Engineer: The target is a sigma factor from Micromonosporaceae, possibly a single domain of it: MTDRYPAPPEGFADFVTARSAALLRSAWLLTGDAGRAEDLLQTVLAGAWRRWSTVVAAGHPEAYLRRALFTTYVSWWRRPVAGRVPGRHATGGHRTR

The starting nanobody, numbered sequentially along its chain, is: QVKLQQSGGGLVQPGGSLRLSCAASESIFVLSSMGWYRQAPGNQRELVATIGFFGYANYADSVKGRFTISRDNAKNTVYLQMNNLEPGDTAVYYCNLGVRGPGGDKYGYWGQGTQVTVSS

Here is the predicted structure of the unmutated complex.
Amino acid sequence: MTDRYPAPPEGFADFVTARSAALLRSAWLLTGDAGRAEDLLQTVLAGAWRRWSTVVAAGHPEAYLRRALFTTYVSWWRRPVAGRVPGRHATGGHRTR
Amino acid sequence: QVKLQQSGGGLVQPGGSLRLSCAASESIFVLSSMGWYRQAPGNQRELVATIGFFGYANYADSVKGRFTISRDNAKNTVYLQMNNLEPGDTAVYYCNLGVRGPGGDKYGYWGQGTQVTVSS
């Protein structure tokens, strides 16, 4: 039984290739680690794949992806990591868990 | 259907070098990771190296400093440069392609295997 992954949306692969260095740098600035930056970017791109035509029609796909990098990164940091103590400095307006 | 065609193995003396290649049958690399695994007789298949679409590479501790993975996205090909080979590197080497689909679905493909033999 052979699985074939679906074809990417029209224009998606070309856009990603053209913007990959800038997007990866944005991910690196968030994560501080090259492996985590690539994981973050690939996660965001897999999500954007599903709604690519809508993202492009809205007119600002790079801005959408940069926002998605940030929001996904924040979601990752809210998850417990073994031995990690939850944040201490956001008491006023502290984000919920 | 994605097919992976491997080449570049063979017999080499200790201290020698080999370069493995693995070409994918179609352009598939946007959300992908490629890599090399190896399996010696009687052992489980073990990771040697991986490289993501954006170029981040990981290596097994046993090959760090001696092996280099690279990819040429224009040619849909991954390479493993193996330097300073040791008898313990003797194994069948398998190319792997991992692809993320929409929503994070995962698809995996394997090459046919290439024998690497390091002997005195």
């Amino acid at each position: 039984m052979t699985d074939r992954y679906p074809a990417p949306p029209e224009g998606f692969a070309d856009f990603v290739t053209a913007r990959s260095a800038a997007l990866l740098r944005s991910a690196w600035l968030l994560t501080g680690d090259a492996g985590r930056a690539e994981d973050l970017l690939q996660t965001v791109l897999a999500g954007a794949w599903r709604r690519w035509s809508t993202v492009v029609a809205a007119g600002h796909p790079e801005a959408y992806l940069r926002r998605a990098l940030f929001t996904t990164y924040v979601s990752w940091w809210r998850r417990p990591v073994a031995g990690r103590v939850p944040g201490r400095h956001a008491t006023g307006g502290h984000r919920t868990r | 259907q994605v097919k992976l065609q491997q080449s570049g193995g063979g017999l080499v003396q200790p201290g020698g070098s080999l370069r493995l290649s693995c070409a994918a049958s179609e352009s598939i690399f946007v959300l992908s990771s490629m890599g090399w695994y190896r399996q010696a007789p009687g052992n489980q298949r073990e990771l040697v190296a991986t490289i993501g679409f954006f170029g981040y590479a990981n290596y097994a501790d046993s090959v760090k400093g001696r092996f280099t993975i690279s990819r040429d996205n224009a040619k849909n090909t991954v390479y493993l440069q193996m330097n300073n080979l040791e008898p313990g590197d003797t194994a069948v080497y398998y190319c792997n392609l991992g692809v993320r689909g929409p929503g994070g679905d995962k698809y995996g493909y394997w090459g046919q295997g290439t024998q690497v033999t390091v002997s005195s």

Analyst: All structures and binding outcomes here are computer predictions, not measurements.

Engineer: The first round makes R100I and Y107K in the binder's CDR3. What happens?

Analyst: The pair is expected to hurt. In the starting design, Arg100 hydrogen-bonds to target Thr43, and Tyr107 rests against target Arg4, Tyr5 and Pro6. Isoleucine cannot make that side-chain bond, and lysine lacks a flat ring. The variant has no reliable placement, so its contacts are unknown.

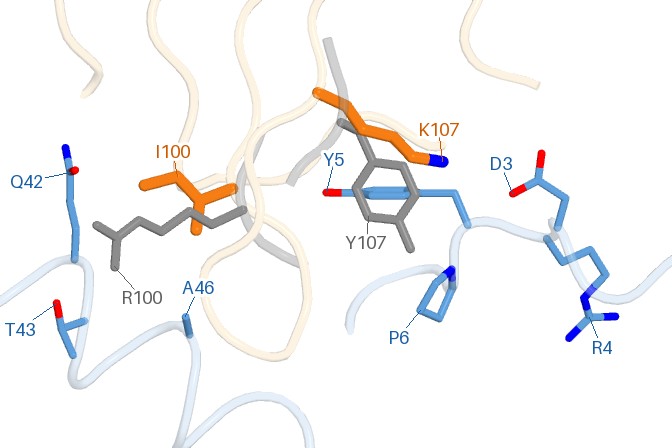
R100I and Y107K near target Tyr5 and Thr43, with old side chains gray, new ones orange and target residues blue. Only one of the repeated predictions is pictured each time, with dashes for its possible hydrogen bonds; the text follows the consensus of the predictions, so the two can differ.

Engineer: What about L31Y in CDR1, with V99P and R100M in CDR3?

Analyst: The predicted effect is negative. Binder Leu31 normally nestles among target Gln42, Leu45, Ala46 and Trp49, while Val99 touches target Tyr5. Tyrosine might crowd the first site, proline restricts the backbone, and methionine gives up arginine's hydrogen bonding. With no trustworthy pose, these remain guesses.

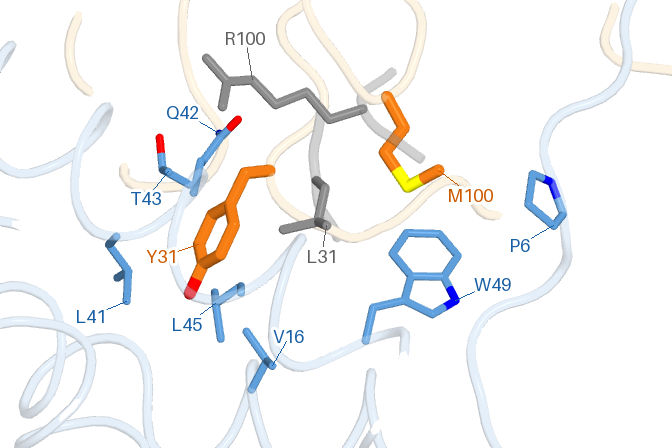
L31Y and R100M laid onto the earlier design's pose, near target Gln42, Thr43, Leu45 and Trp49.

Engineer: And R100Y with G104F, both in CDR3?

Analyst: They are expected to hurt, and the placement is again uncertain. Binder Gly104, which only grazes target Ala46, acquires a bulky ring. All the variants so far remove Arg100, which suggests it matters, though it never changes alone.

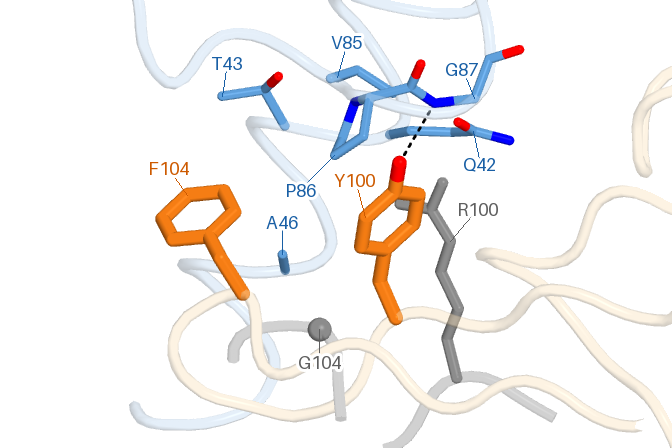
R100Y and G104F with target Gln42, Thr43 and Ala46.

Engineer: What do I28V in CDR1 and Y56S in CDR2 do?

Analyst: The predicted effect is neutral, so the parent sequence stays. Binder position 28 makes no lasting contact either way. Ser56 gives up tyrosine's packing on target Ala34 and Gly35, but keeps the backbone hydrogen bond to target Glu38 and settles against it. Binder Gly55 adds its own backbone bond to Glu38, so gains may offset losses.

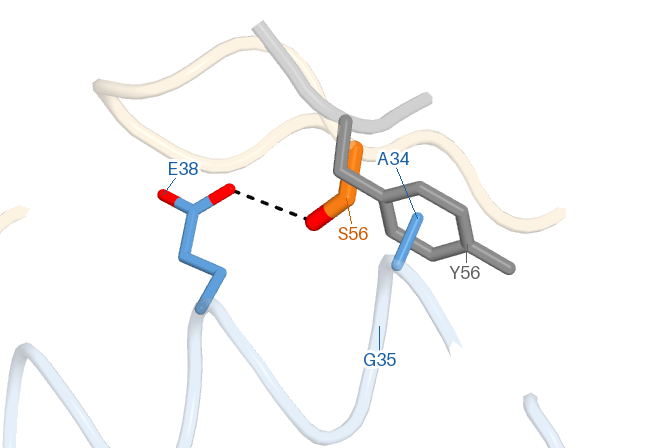
Y56S beside target Ala34, Gly35 and Glu38.

Engineer: Suppose Y56S comes with G98N and G103Y in CDR3.

Analyst: That is expected to help greatly, and all three enter the parent sequence. Ser56 behaves as before, and Asn98 has no stable target contact. Binder position 103 trades a backbone hydrogen bond with target Ala46 for packing against target Arg50, whose flat, charged end suits an aromatic ring. Since Y56S was part of a neutral pair, the CDR3 replacements probably supply the gain, but neither is isolated.

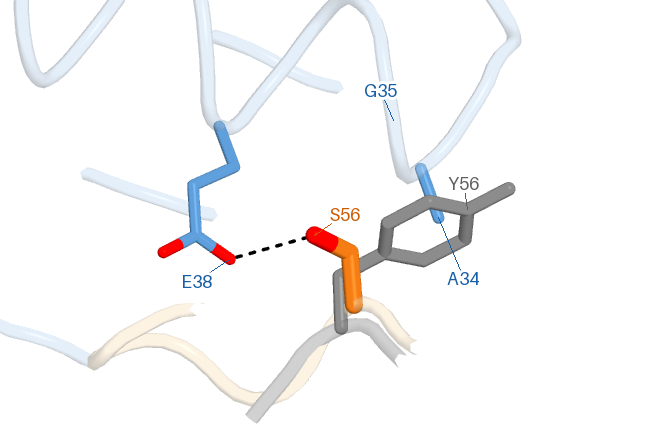
Y56S with target Ala34, Gly35 and Glu38.

Engineer: How do E26L in CDR1 and Y107R fare?

Analyst: The predicted effect is strongly negative. Leu26 forfeits the binder's salt bridge to target Arg4. Arg107 bonds to that residue's backbone and still touches target Tyr5, but loses the ring's packing on Arg4 and Pro6. Binder Tyr109 also loses its bonds to the backbone of target Asp3 and Tyr5, suggesting a looser hold on the target's N-terminal loop.

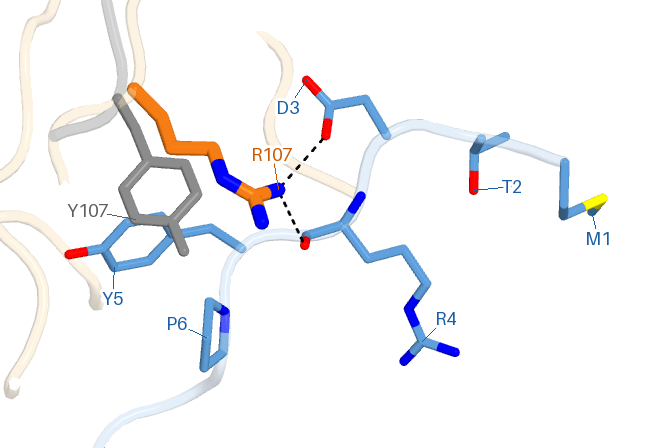
Y107R beside target Asp3, Arg4, Tyr5 and Pro6.

Engineer: Next come S32Y in CDR1, S56Y and Y107F.

Analyst: Together they are expected to hurt badly. Binder Ser32 makes a backbone hydrogen bond to target Gln42, which Tyr32 merely brushes. Tyr56 touches target Gly35 but loses the Glu38 contacts, and Phe107 keeps target Tyr5 and Pro6 but not Arg4. Binder Phe54 also slips off target Val16 and Leu45, so the added bulk may disturb the fit against the helices.

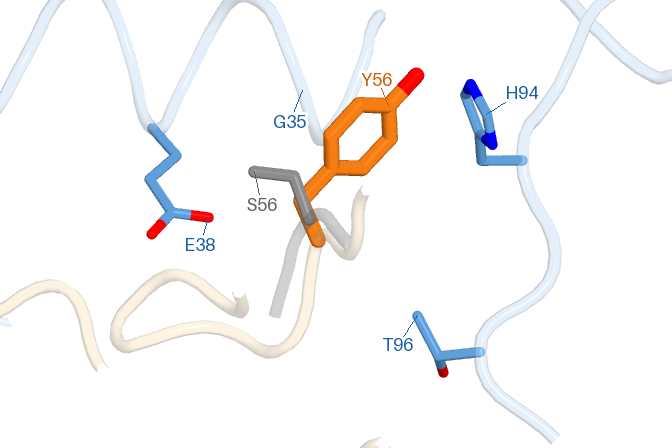
S56Y near target Gly35 and Glu38, with the old binder laid onto the new pose.

Engineer: What comes of G52K in CDR2 and G108T in CDR3?

Analyst: Their predicted effect is negative. Binder Gly52 hardly reaches target Glu38, whereas Lys52 packs on it and forms a salt bridge with target Asp39. Thr108 loses glycine's faint contact with target Thr2. The charges match, but binder Ser32 loses its bond to target Gln42, which binder Val30 picks up, and Ser56 stops packing on Glu38. Making room for lysine may cost more than the bridge returns.

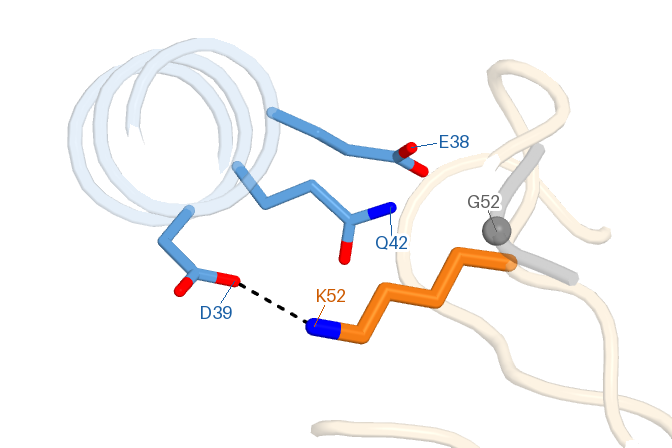
G52K with target Glu38, Asp39 and Gln42.

Engineer: And G52N together with Y103F?

Analyst: These are expected to hurt a great deal. Binder Asn52 hydrogen-bonds to target Glu38, and Phe103 still lies against target Arg50. However, the pose shifts, and binder Ser32 and Phe53 lose their backbone bonds to target Gln42 and Glu38. Both side chains tried at 52 coincide with disrupted bonding nearby, so glycine may fit best, though the missing hydroxyl at 103 could contribute.

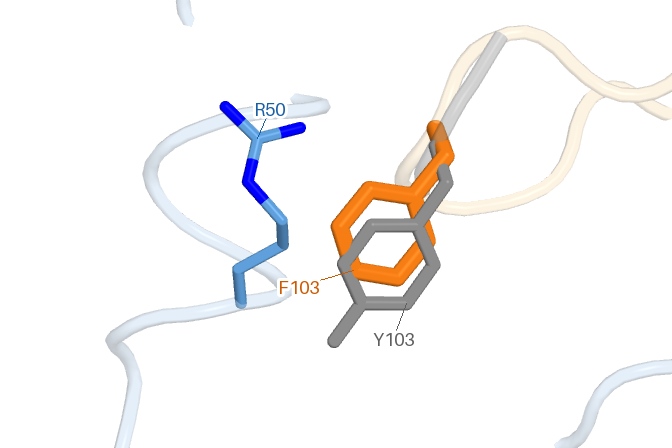
Y103F beside target Arg50.

Engineer: What about L31V with G101H in CDR3?

Analyst: The predicted effect is strongly negative, and no dependable pose emerges. Valine shortens the binder side chain that sits among target Gln42, Leu45, Ala46 and Trp49. Histidine adds bulk where binder Gly101 skims Ala46 and Trp49. Either could upset the fit.

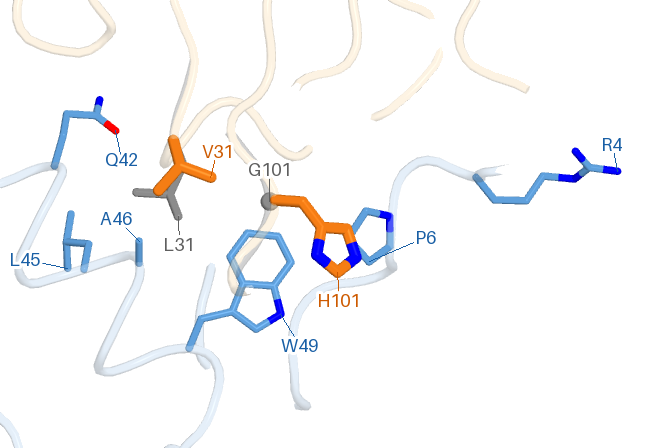
L31V and G101H near target Gln42, Leu45, Ala46 and Trp49.

Engineer: How does the design respond to F29S in CDR1 and G108D?

Analyst: The pair is expected to help, and both are carried forward. Binder Phe29 packs against target Tyr5, Pro8, Phe12, Ala13 and Trp49. Ser29 keeps only Tyr5, adding a backbone hydrogen bond to it, while binder Val2 and Ser27 also engage that residue. Asp108 has no persistent contact. A smaller residue at 29 may let the target's loop settle better, but the contacts don't clearly explain why shedding so much packing pays.

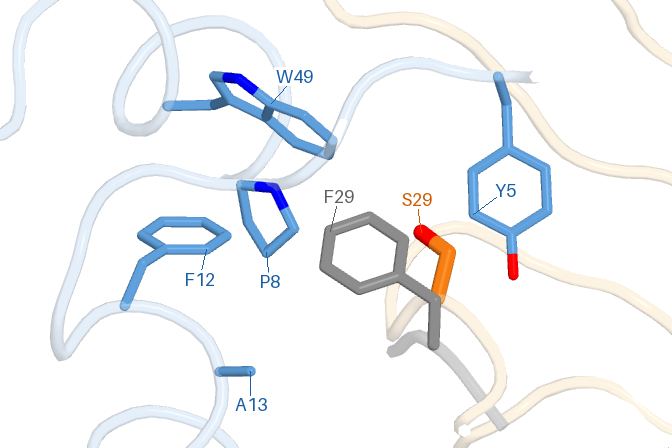
F29S with target Tyr5, Pro8, Phe12, Ala13 and Trp49.

Engineer: Then S33T in CDR1 and V99L?

Analyst: The predicted effect is positive, and both join the parent sequence. Binder Thr33 just reaches target Gln42, and Leu99 packs on target Tyr5 as valine did. Around them, binder Ser29 gains a hydrogen bond to Tyr5, while Arg100 gains a backbone bond to Tyr5 and packing on Gln42. The Tyr5 contacts of binder Val2 and Ser27 go. The benefit may come from seating the neighbors better.

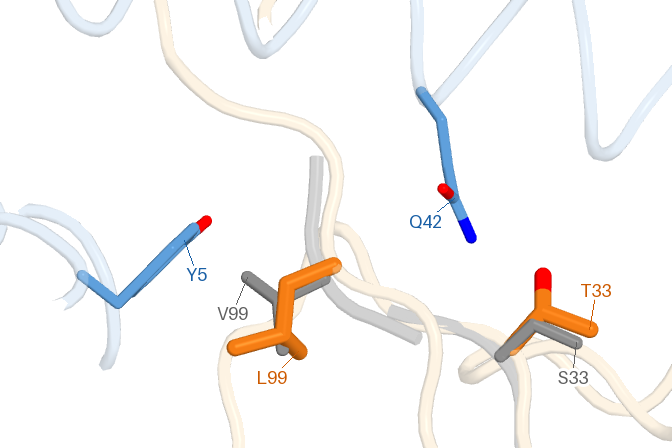
V99L and S33T beside target Tyr5 and Gln42.

Engineer: What do E26T and the CDR2 replacement F54L give?

Analyst: They are expected to hurt severely. Binder Glu26 has no regular contact by now, nor does threonine. Binder Phe54, however, spans target Val16, Ser20, Leu24, Glu38, Leu41, Gln42 and Leu45, and leucine reaches only Leu24, Glu38 and Leu41. The pose moves and binder Gly55 loses its bond to Glu38. An underfilled, largely hydrophobic pocket is the likely cause.

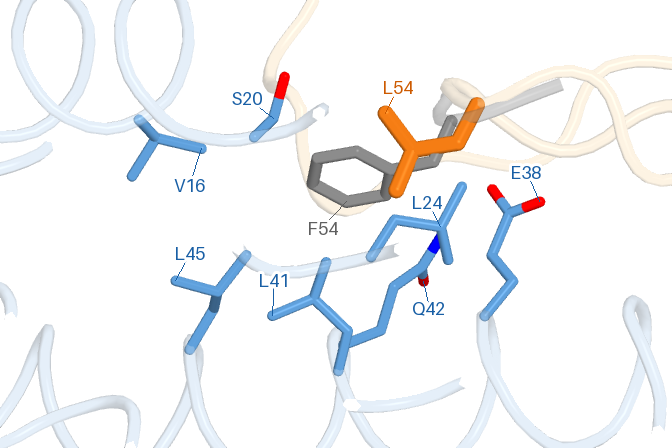
F54L among target Val16, Leu24, Glu38, Leu41 and Leu45.

Engineer: And V30Y with S32T, both in CDR1?

Analyst: The predicted effect is strongly negative. Binder Tyr30 keeps valine's packing on target Ala13 and Val16, and adds hydrogen bonds to target Thr17 and the Ala13 backbone. Thr32 preserves the backbone bond to target Gln42. These contacts don't account for the outcome.

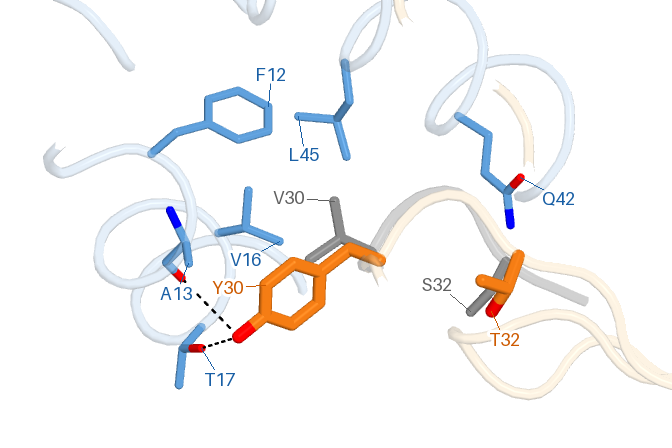
V30Y and S32T near target Ala13, Val16, Thr17 and Gln42.

Engineer: Consider L31V, S56G and L99F.

Analyst: That set is expected to hurt considerably. Binder Val31 exchanges target Gln42 for Phe12. Gly56 keeps its backbone bond to target Glu38, but loses serine's packing there and its bond to the backbone of target Gly35. Phe99 still touches target Tyr5, yet binder Arg100 loses its backbone bond to Tyr5 and the salt bridge it has in the parent sequence with target Asp39. The cost may be spread over all three loops.

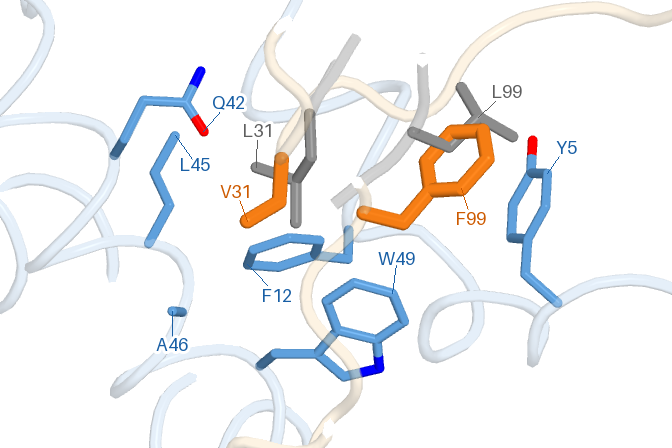
L31V and L99F with target Tyr5, Phe12, Gln42, Leu45 and Trp49.

Engineer: What if V30Y and L99F accompany P102G in CDR3?

Analyst: The predicted effect is negative by a wide margin. Binder Tyr30 still covers target Ala13 and Val16, and Phe99 extends to target Pro6 and Trp49. Gly102 abandons proline's packing on those two residues and its backbone bond to target Arg50, and probably loosens the loop. The pose shifts, and binder Ser29 and Arg100 lose bonds to target Tyr5. Arg100 loses that bond in both Phe99 variants, hinting that the ring displaces it.

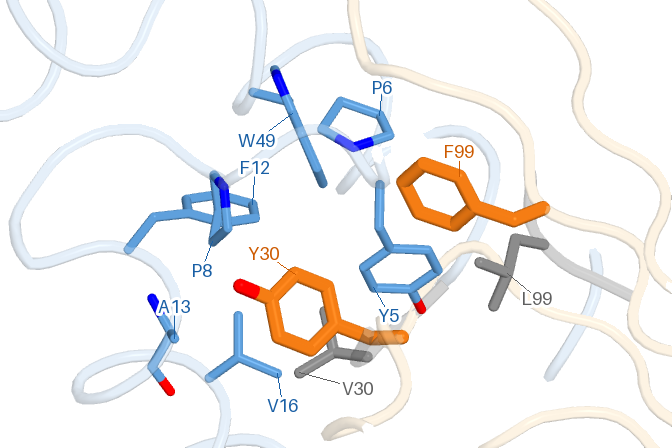
V30Y and L99F near target Tyr5, Pro6, Ala13, Val16 and Trp49.

Engineer: How about the pair L31I and F54Y?

Analyst: It is expected to hurt greatly. Binder Ile31 touches the same residues as leucine, but Tyr54 loses target Val16, Gln42 and Leu45. Binder Arg100 also lets go of target Asp39 and Gln42. The hydroxyl may suit this greasy pocket poorly, though isoleucine's different branching could share the blame.

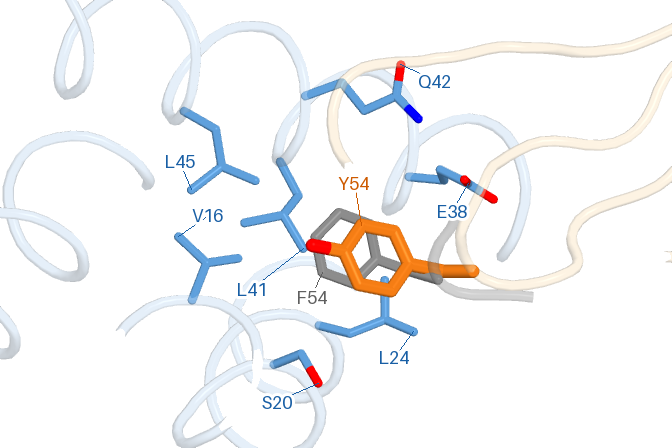
F54Y among target Val16, Ser20, Leu24, Leu41 and Leu45.

Engineer: And R100L with P102D?

Analyst: The predicted effect is strongly negative. Binder Leu100 keeps the backbone bond to target Tyr5 and packs on target Gln42 and Ala46, but cannot form arginine's salt bridge to Asp39 or its hydrogen bond to Thr43. Asp102 stays against target Trp49 and Arg50 while losing Pro6. Extra hydrophobic contact seems a poor substitute for arginine's polar bonds.

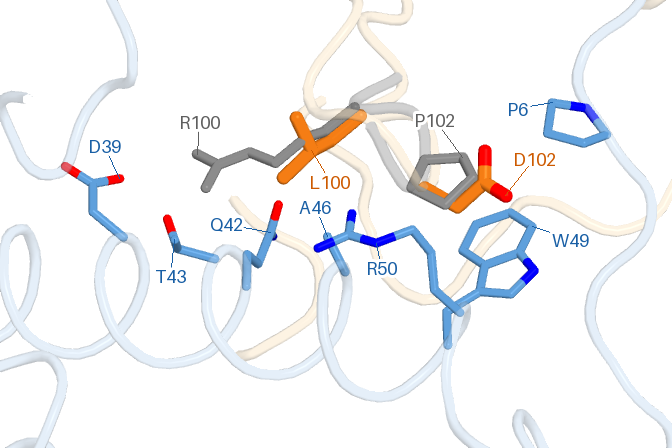
R100L and P102D with target Pro6, Asp39, Thr43, Trp49 and Arg50.

Engineer: Which design comes out best overall?

Analyst: The one from round 12, carrying F29S, S33T, Y56S, G98N, V99L, G103Y and G108D. It is predicted to bind far better than the start, with a confidently modelled interface.

Its sequence is: QVKLQQSGGGLVQPGGSLRLSCAASESISVLSTMGWYRQAPGNQRELVATIGFFGSANYADSVKGRFTISRDNAKNTVYLQMNNLEPGDTAVYYCNLNLRGPYGDKYDYWGQGTQVTVSS

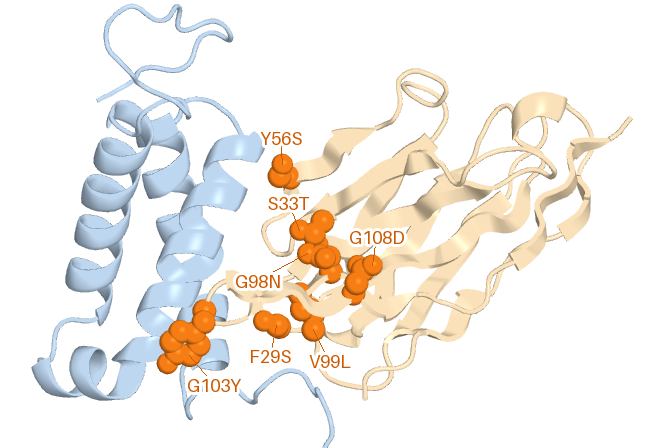
The final complex, with the target pale blue, the binder pale orange and side chains that differ from the start as orange spheres.

Engineer: What does this target want from a binder?

Analyst: The predictions favor hydrophobic side chains of the right shape against its helices: binder Phe54 in the pocket lined by target Val16, Leu24, Leu41 and Leu45, Leu31 against Leu45 and Trp49, and Val30 against Ala13 and Val16. Small binder residues, Ser32, Gly52, Gly55 and Ser56, appear to leave room for backbone hydrogen bonds to target Gln42 and Glu38.

In CDR3, they favor a long, positive Arg100 reaching target Asp39 and Thr43, a rigid Pro102 against Pro6 and Trp49, and an aromatic Tyr103 against Arg50. Binder Ser29, Leu99 and Tyr107 hold the target's N-terminal loop around Tyr5.

They argue against removing Arg100, reshaping Leu31 or Phe54, and adding bulk at binder positions 30, 32 or 52, although every replacement comes with others, so these preferences are inferred. A new hydrogen bond or salt bridge is not enough to improve predicted binding, especially when neighboring contacts are lost.